# Varying a minibinder against ribosome-binding factor A

The target is ribosome-binding factor A from an Anaerolineae bacterium. Its binding site spans strands, adjoining loops and flanking helices.

Target sequence: MSTRRQLRVAELLQRELAQMVTFELRDPRLALVTITRARVSPDLRYANIYFTTLGDQTETAEAVEALTSATSFMRRELGKRTDLRYVPDLSFHLDEGLVESRRINELLDALVIDDDDDAALAEDDDQDSTVDEE

Starting minibinder, 67 residues: SESLRRIYYDKAKEVAEKAGDPKLINAFKEYAEAYKKDPGGPEAERLLKKFREEFIKYRAEQEKKKQ

The two are predicted to dock like this:
Amino acid sequence: MSTRRQLRVAELLQRELAQMVTFELRDPRLALVTITRARVSPDLRYANIYFTTLGDQTETAEAVEALTSATSFMRRELGKRTDLRYVPDLSFHLDEGLVESRRINELLDALVIDDDDDAALAEDDDQDSTVDEE
Amino acid sequence: SESLRRIYYDKAKEVAEKAGDPKLINAFKEYAEAYKKDPGGPEAERLLKKFREEFIKYRAEQEKKKQ
């Protein structure tokens, strides 16, 4: 269970990192990236930062590399912009909660029929619509 | 998911506006009209895919200009 402090820090990180990624970092590999949420460890020393992207797998891999390369810069900026005593170590992850149904649908398609060259991939675009966790 | 569709819509709008490119703006406008009718419909999904393709072309052109 997350404490109120963990939730507050997570909100702060999500807000500040989203601002940096969307408006301030000029790396073109980040142009399609949106920071969606953060989770902070109970001791507030580690944070998982989650993102999604309009890009395909190639752009996603580039985005991970760009975010990882910018981690030291982003931690320094968080130290300047916030009152955190210790800026958490950051790890960046694709937001599996938002895209989880796409992954499940791809597995189900593989089990049902061997149609690897079908326009059924256009139907897999519906994955974006089913990811909300209730 | 509705949240994810809204995130993509907002990102596509932002990208088109920042670029100022007529092709991206037109692709976004078509997508936006379909999104308003049915955000999860097949037409909105198709037009978002088309927008992504236009953005990839735009990015490649911008990288050429920097060389």
């Amino acid at each position: 269970m997350s404490t109120r402090r963990q939730l507050r820090v997570a909100e702060l990180l999500q807000r500040e990192l989203a601002q940096m990624v969307t408006f301030e970092l000029r790396d073109p590999r980040l142009a399609l990236v949106t920071i969606t949420r953060a989770r902070v460890s109970p001791d507030l020393r580690y944070a998982n930062i989650y993102f999604t992207t309009l890009g395909d797998q190639t752009e996603t891999a580039e985005a991970v590399e760009a975010l990882t390369s910018a981690t030291s810069f982003m931690r320094r900026e968080l130290g300047k912009r916030t009152d955190l005593r210790y800026v958490p170590d950051l790890s960046f992850h694709l937001d599996e909660g938002l895209v989880e149904s796409r992954r499940i649908n791809e597995l189900l398609d593989a089990l049902v029929i061997d149609d690897d060259d079908d326009a059924a991939l256009a139907e897999d675009d519906d994955q974006d619509s089913t990811v909300d966790e209730e | 998911s509705e949240s994810l569709r809204r995130i993509y819509y907002d990102k596509a709008k932002e990208v088109a506006e920042k670029a100022g490119d007529p092709k991206l703006i037109n692709a976004f406008k078509e997508y936006a009209e379909a999104y308003k009718k049915d955000p999860g419909g097949p037409e909105a999904e198709r037009l978002l895919k088309k927008f992504r393709e236009e953005f990839i072309k735009y990015r490649a052109e911008q990288e050429k200009k920097k060389q």

The binder's first and third helices face the site around target Leu32, Thr34 and Leu54. No binder here has been made or tested; all structures and binding effects are computed.

## S1Q and R5Y

Are S1Q and R5Y likely to make the binder stickier?

Prediction: No, likely less sticky. Binder Ser1 only grazes target Leu98, and binder Arg5 has no steady partner. The variant has no reliable pose, which these sparse contacts do not explain.

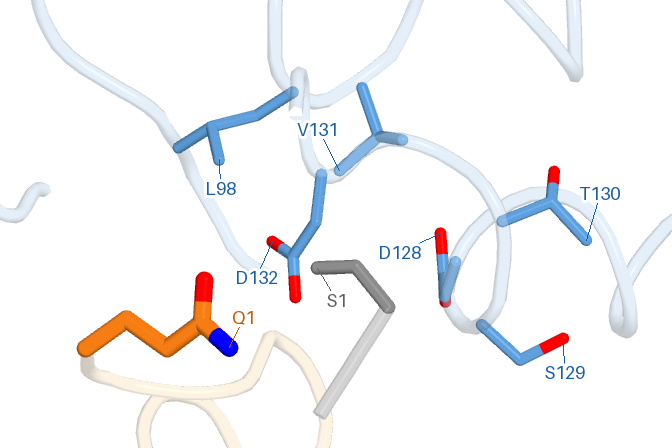
S1Q on the earlier pose near target Leu98, with the old side chain gray, the new orange and target residues blue. Throughout, dashed lines are the polar contacts of just the one model drawn; the text counts only contacts that most of the models share.

## E2K, E14N and R52E

Do E2K, E14N and R52E make a better binder?

Prediction: No, a far worse one, with no dependable pose. Binder Glu2 and Glu14 make little or no contact, but Arg52, on helix 3, packs against target Leu54 and hydrogen-bonds to its backbone. Glutamate cannot donate that bond, making R52E the likeliest cause.

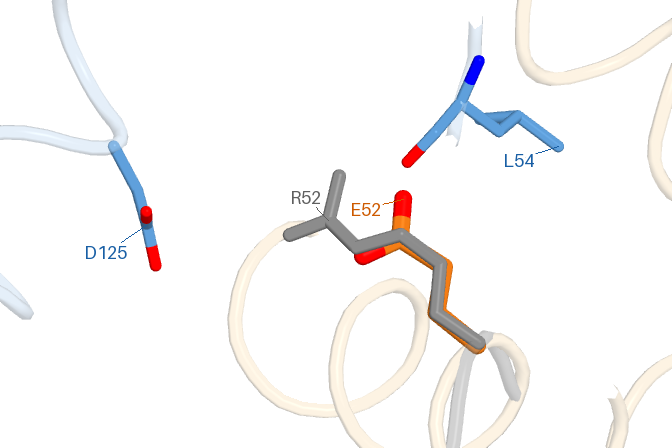
R52E on the earlier pose, with target Leu54.

## E2R and S3H

Does the E2R, S3H variant hold the target more tightly?

Prediction: Seemingly not; its grip loosens. Neither helix 1 position has a steady contact before or after. However, the pose shifts and binder Leu4 leaves target Thr52, suggesting an indirect cost.

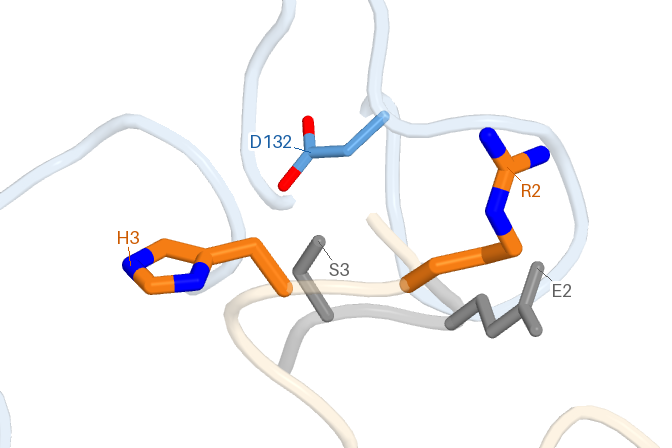
E2R and S3H, with target Asp132.

## E14I and F51W

In short, what is the expected effect of E14I and F51W?

Prediction: Enhanced binding, making this the running best. Binder Glu14 only brushes target Thr22, whereas Ile14 packs against target Phe23. Binder Trp51 reaches target Leu32, where Phe51 has no steady contact, and the pose shifts. Both substitutions plausibly bury more nonpolar surface, though their shares cannot be separated.

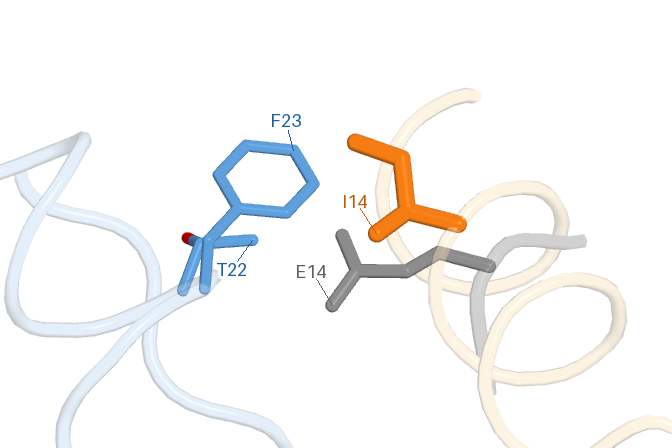
E14I, with target Thr22 and Phe23.

## F55R

Is the F55R variant stronger or weaker than the running best?

Prediction: Much weaker, with no settled pose. Binder Phe55, on helix 3, covers target Ala31 and Leu32. A charged arginine probably suits this nonpolar patch poorly.

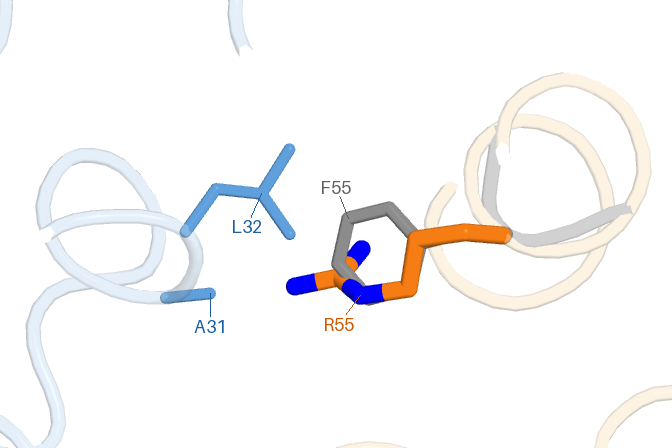
F55R on the earlier pose, with target Ala31 and Leu32.

## I7L, K11W and K18N

What would you expect from I7L, K11W and K18N?

Prediction: Expect far weaker binding and an uncertain pose. Binder Ile7 rests on target Thr34, and binder Lys18 hydrogen-bonds to the backbone of target Thr22. Binder Lys11 lies along target Leu32, Thr34 and Leu54 while bonding to Thr22 and the Val33 backbone. Bulky tryptophan probably cannot fill that double role, though any of the three substitutions may contribute.

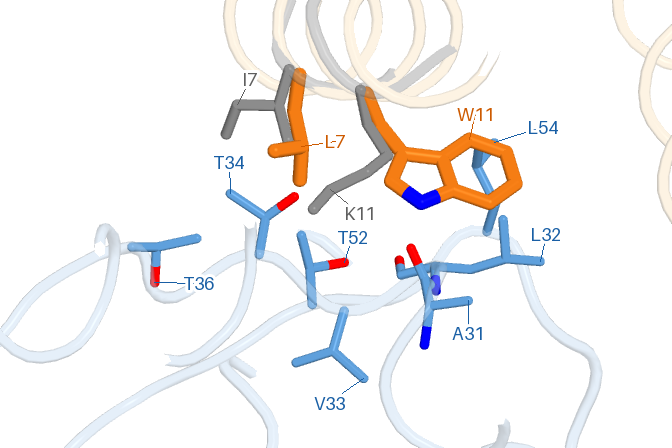
K11W and I7L on the earlier pose, with target Leu32, Val33, Thr34 and Leu54.

## L48W and R52L

Are L48W and R52L likely to make the binder stickier?

Prediction: No, likely far less sticky, with no clear placement. Binder Leu48 packs against target Leu54, whose backbone bonds to binder Arg52. Leucine cannot supply that hydrogen bond, and tryptophan may crowd the target loop.

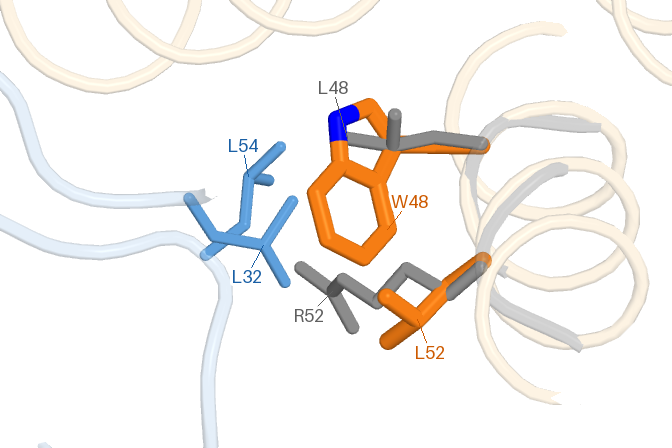
R52L and L48W on the earlier pose, with target Leu32 and Leu54.

## I7V, I14V and K18I

Do I7V, I14V and K18I make a better binder?

Prediction: No, a worse one. Binder Val7 and Val14 still meet target Thr34 and Phe23, respectively, but presumably bury less surface. Binder Ile18 merely skims target Thr22, losing lysine's bond to its backbone. A new bond from binder Lys11 to the target Ala31 backbone apparently does not compensate.

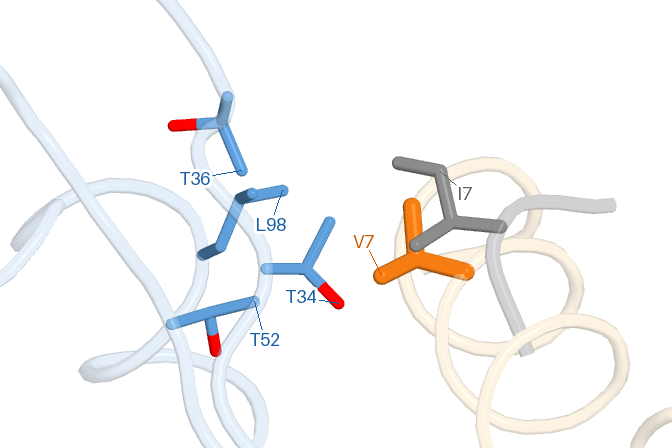
I7V, with target Thr34, Thr36, Thr52 and Leu98.

## S3R, F55Y and R59K

Does the S3R, F55Y, R59K variant hold on more tightly?

Prediction: Seemingly yes, and it becomes the running best. Binder Ser3 hardly reaches target Leu98, while the longer Arg3 packs against it and hydrogen-bonds to the target Thr36 backbone. Binder Lys59 forms a salt bridge with target Glu59, replacing arginine's contact with target Pro28. Binder Tyr55 keeps a ring on target Leu32 but no longer covers Ala31. The new polar contacts may explain the gain, though no substitution is isolated.

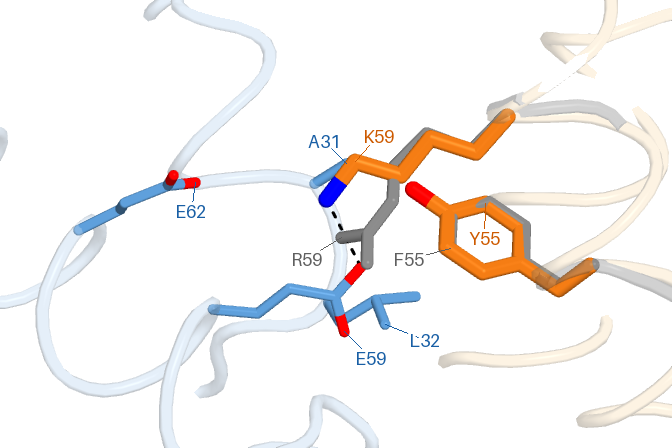
F55Y and R59K, with the old binder laid onto the new pose beside target Ala31, Leu32, Glu59 and Glu62.

## A12M and I14Y

Briefly, how are A12M and I14Y expected to affect binding?

Prediction: They are expected to diminish it greatly, leaving no reliable pose. Binder Ile14 fits against target Thr22 and Phe23, and binder Ala12 just brushes target Leu54. Either larger replacement may crowd helix 1 away from the site.

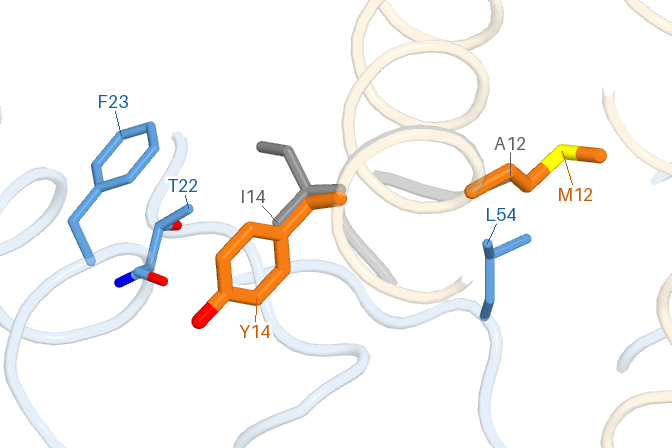
I14Y and A12M on the earlier pose, with target Thr22, Phe23 and Leu54.

## V15I, E45F and K49I

Is the V15I, E45F, K49I variant stronger or weaker than the running best?

Prediction: Far weaker, with its placement unresolved. Binder Val15 lightly touches target Ala31 and Leu32, while binder Glu45 and Lys49 have no steady target partners. The contacts offer no clear explanation.

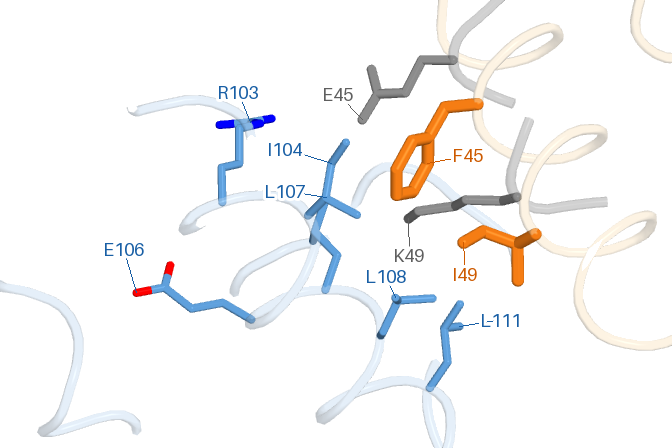
E45F and K49I, with target Ile104, Leu107, Leu108 and Leu111.

## I7F

What would you expect if I7F were applied?

Prediction: Expect much weaker binding, without a trustworthy pose. Binder Ile7 sits against Thr34 on a target strand, where a rigid aromatic ring probably lacks room.

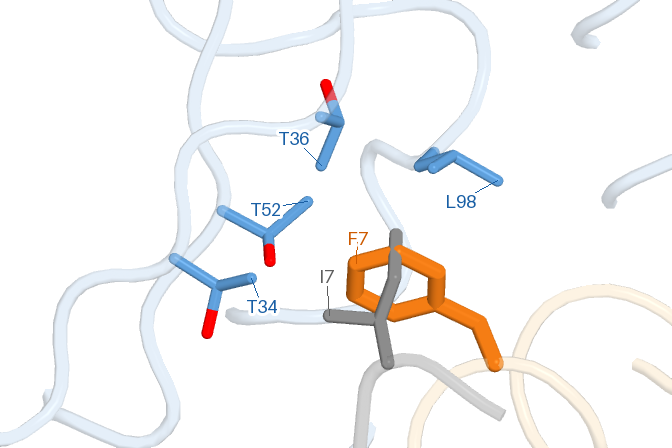
I7F, with target Thr34, Thr36, Thr52 and Leu98.

## G40R, E45Q and R52I

Are G40R, E45Q and R52I likely to make the binder stickier?

Prediction: No, likely much less sticky, and the pose is uncertain. Binder Gly40, in a loop, and Glu45 make no steady target contact. Suspicion falls on R52I, which removes a hydrogen bond to the target Leu54 backbone.

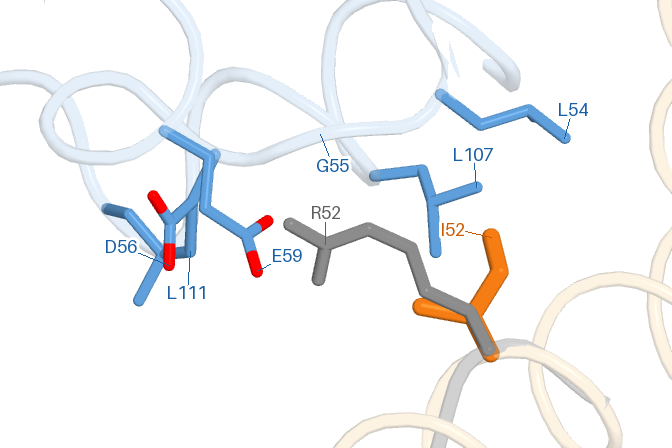
R52I on the earlier pose, with target Leu54, Gly55 and Asp56.

## Y55A

Does Y55A make a better binder?

Prediction: No, a far worse one that finds no dependable pose. Binder Tyr55 covers target Leu32, and alanine's methyl group is probably too small to do so. Together with F55R, this suggests a need for a broad nonpolar face here.

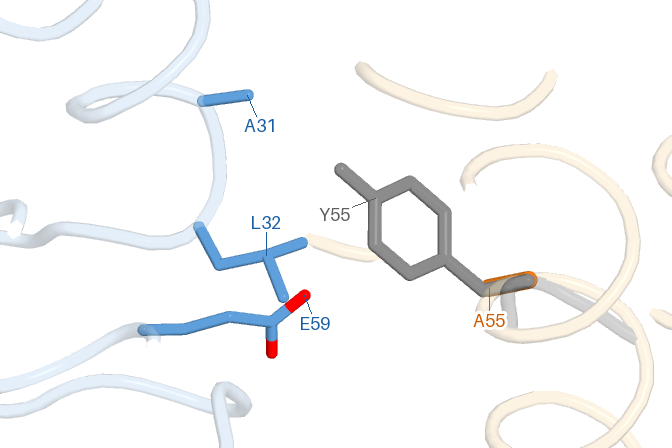
Y55A on the earlier pose, with target Ala31, Leu32 and Glu59.

## K11Q, E45F and R52A

Does the K11Q, E45F, R52A variant hold on more tightly?

Prediction: Seemingly not; its grip loosens sharply and no clear pose emerges. Binder Glu45 has no steady partner, but Lys11 and Arg52 bond to the target backbone at Val33 and Leu54, respectively. Glutamine is shorter than lysine, and alanine's side chain cannot hydrogen-bond, so both anchors may be lost.

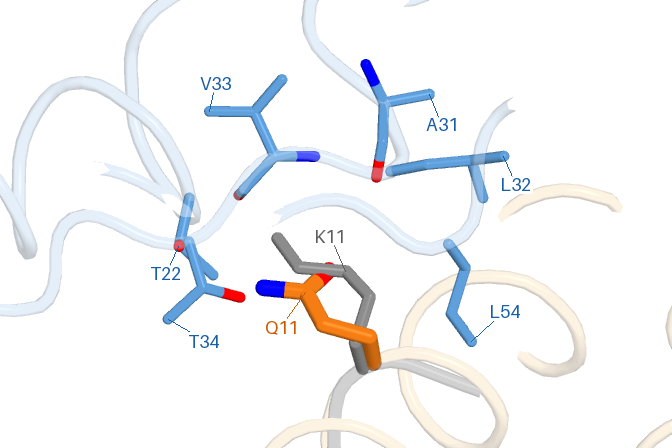
K11Q on the earlier pose, with target Thr22, Leu32, Val33 and Thr34.

## R52F

In a word or two, what is the expected effect of R52F?

Prediction: Greatly diminished binding. Phenylalanine offers bulk but cannot replace the bond from binder Arg52 to the target Leu54 backbone, and the pose becomes unreliable. This lone substitution supports what the combined ones suggest: arginine's polar tip probably matters.

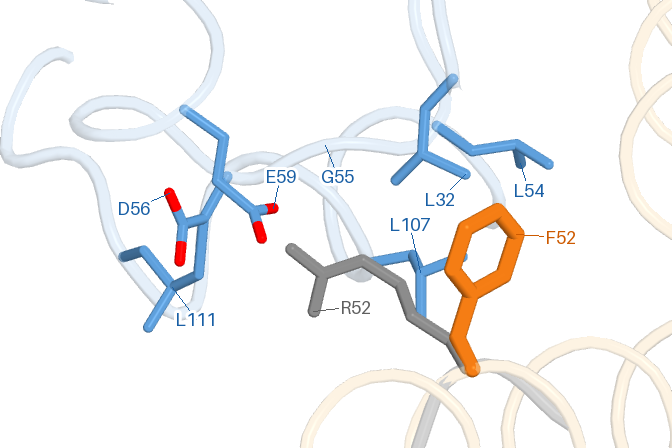
R52F on the earlier pose, with target Leu54, Gly55 and Asp56.

## I56K

Is the I56K variant stronger or weaker than the running best?

Prediction: Much stronger, and it is carried forward. Binder Ile56, on helix 3, has no steady contact in the running best, whereas Lys56 forms a salt bridge with target Asp56. The pose shifts, and binder Arg52 regains packing against target Leu54. A positive charge probably complements this acidic edge of the site and helps seat the helix.

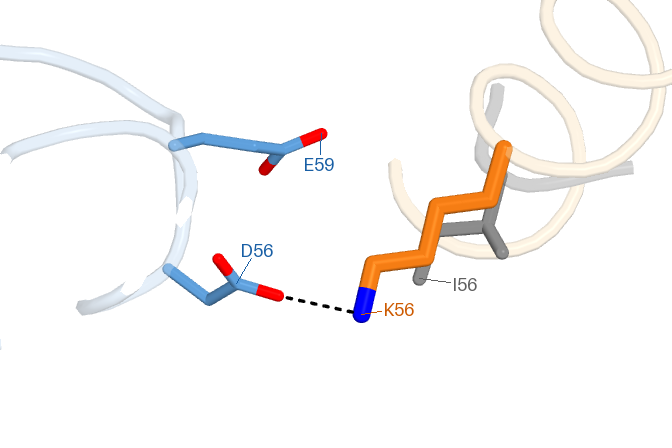
I56K, with target Asp56 and Glu59.

## Y8L and K11Q

What would you expect from Y8L and K11Q?

Prediction: Expect far weaker binding, with no convincing pose. Binder Tyr8 and Lys11 both press against target Leu54, and the lysine also bonds to target Thr22 and the Val33 backbone. Shorter side chains probably undermine this cluster, though neither substitution is tried alone.

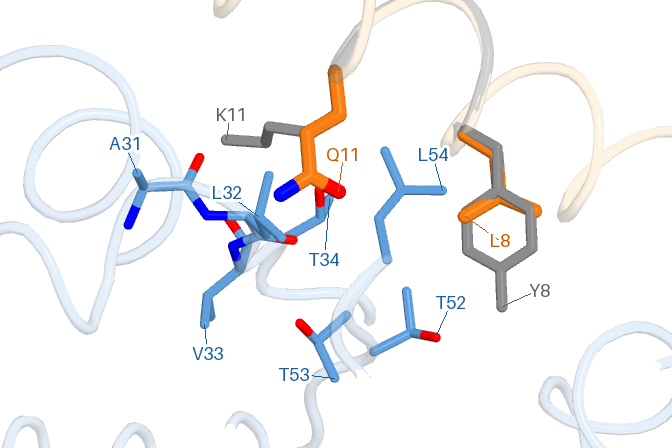
K11Q and Y8L on the earlier pose, with target Leu32, Val33, Thr34 and Leu54.

## The overall best design

The best design carries S3R, E14I, F51W, F55Y, I56K and R59K. It is predicted to bind far better than the start, with a confidently modelled interface.

Its sequence: SERLRRIYYDKAKIVAEKAGDPKLINAFKEYAEAYKKDPGGPEAERLLKKWREEYKKYKAEQEKKKQ

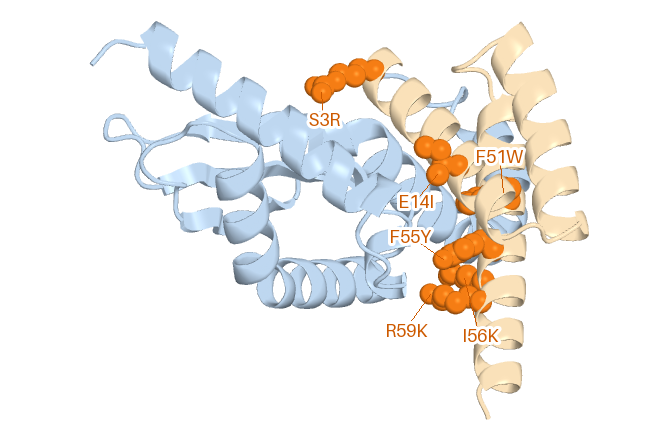
The whole complex, target pale blue and binder pale orange, with side chains that differ from the start as orange spheres.

## What this target wants

The predictions favor nonpolar cover for two target leucines: binder Val15, Trp51 and an aromatic ring at 55 on target Leu32, and binder Tyr8 and Leu48 on target Leu54. Along helix 1, they favor Leu4 against target Thr52 and Leu98, and isoleucines at 7 and 14 against target Thr34 and Phe23.

They also favor long, positive side chains. Binder Arg3, Lys11, Lys18 and Arg52 hydrogen-bond to the target backbone, while binder Lys56 and Lys59 pair with target Asp56 and Glu59.

The evidence is clearest at binder positions 7, 52, 55 and 56, each changed alone. The predictions argue against a ring at 7, losing the ring at 55 and replacing Arg52. Less directly, they discourage replacing Lys11 or enlarging Ile14.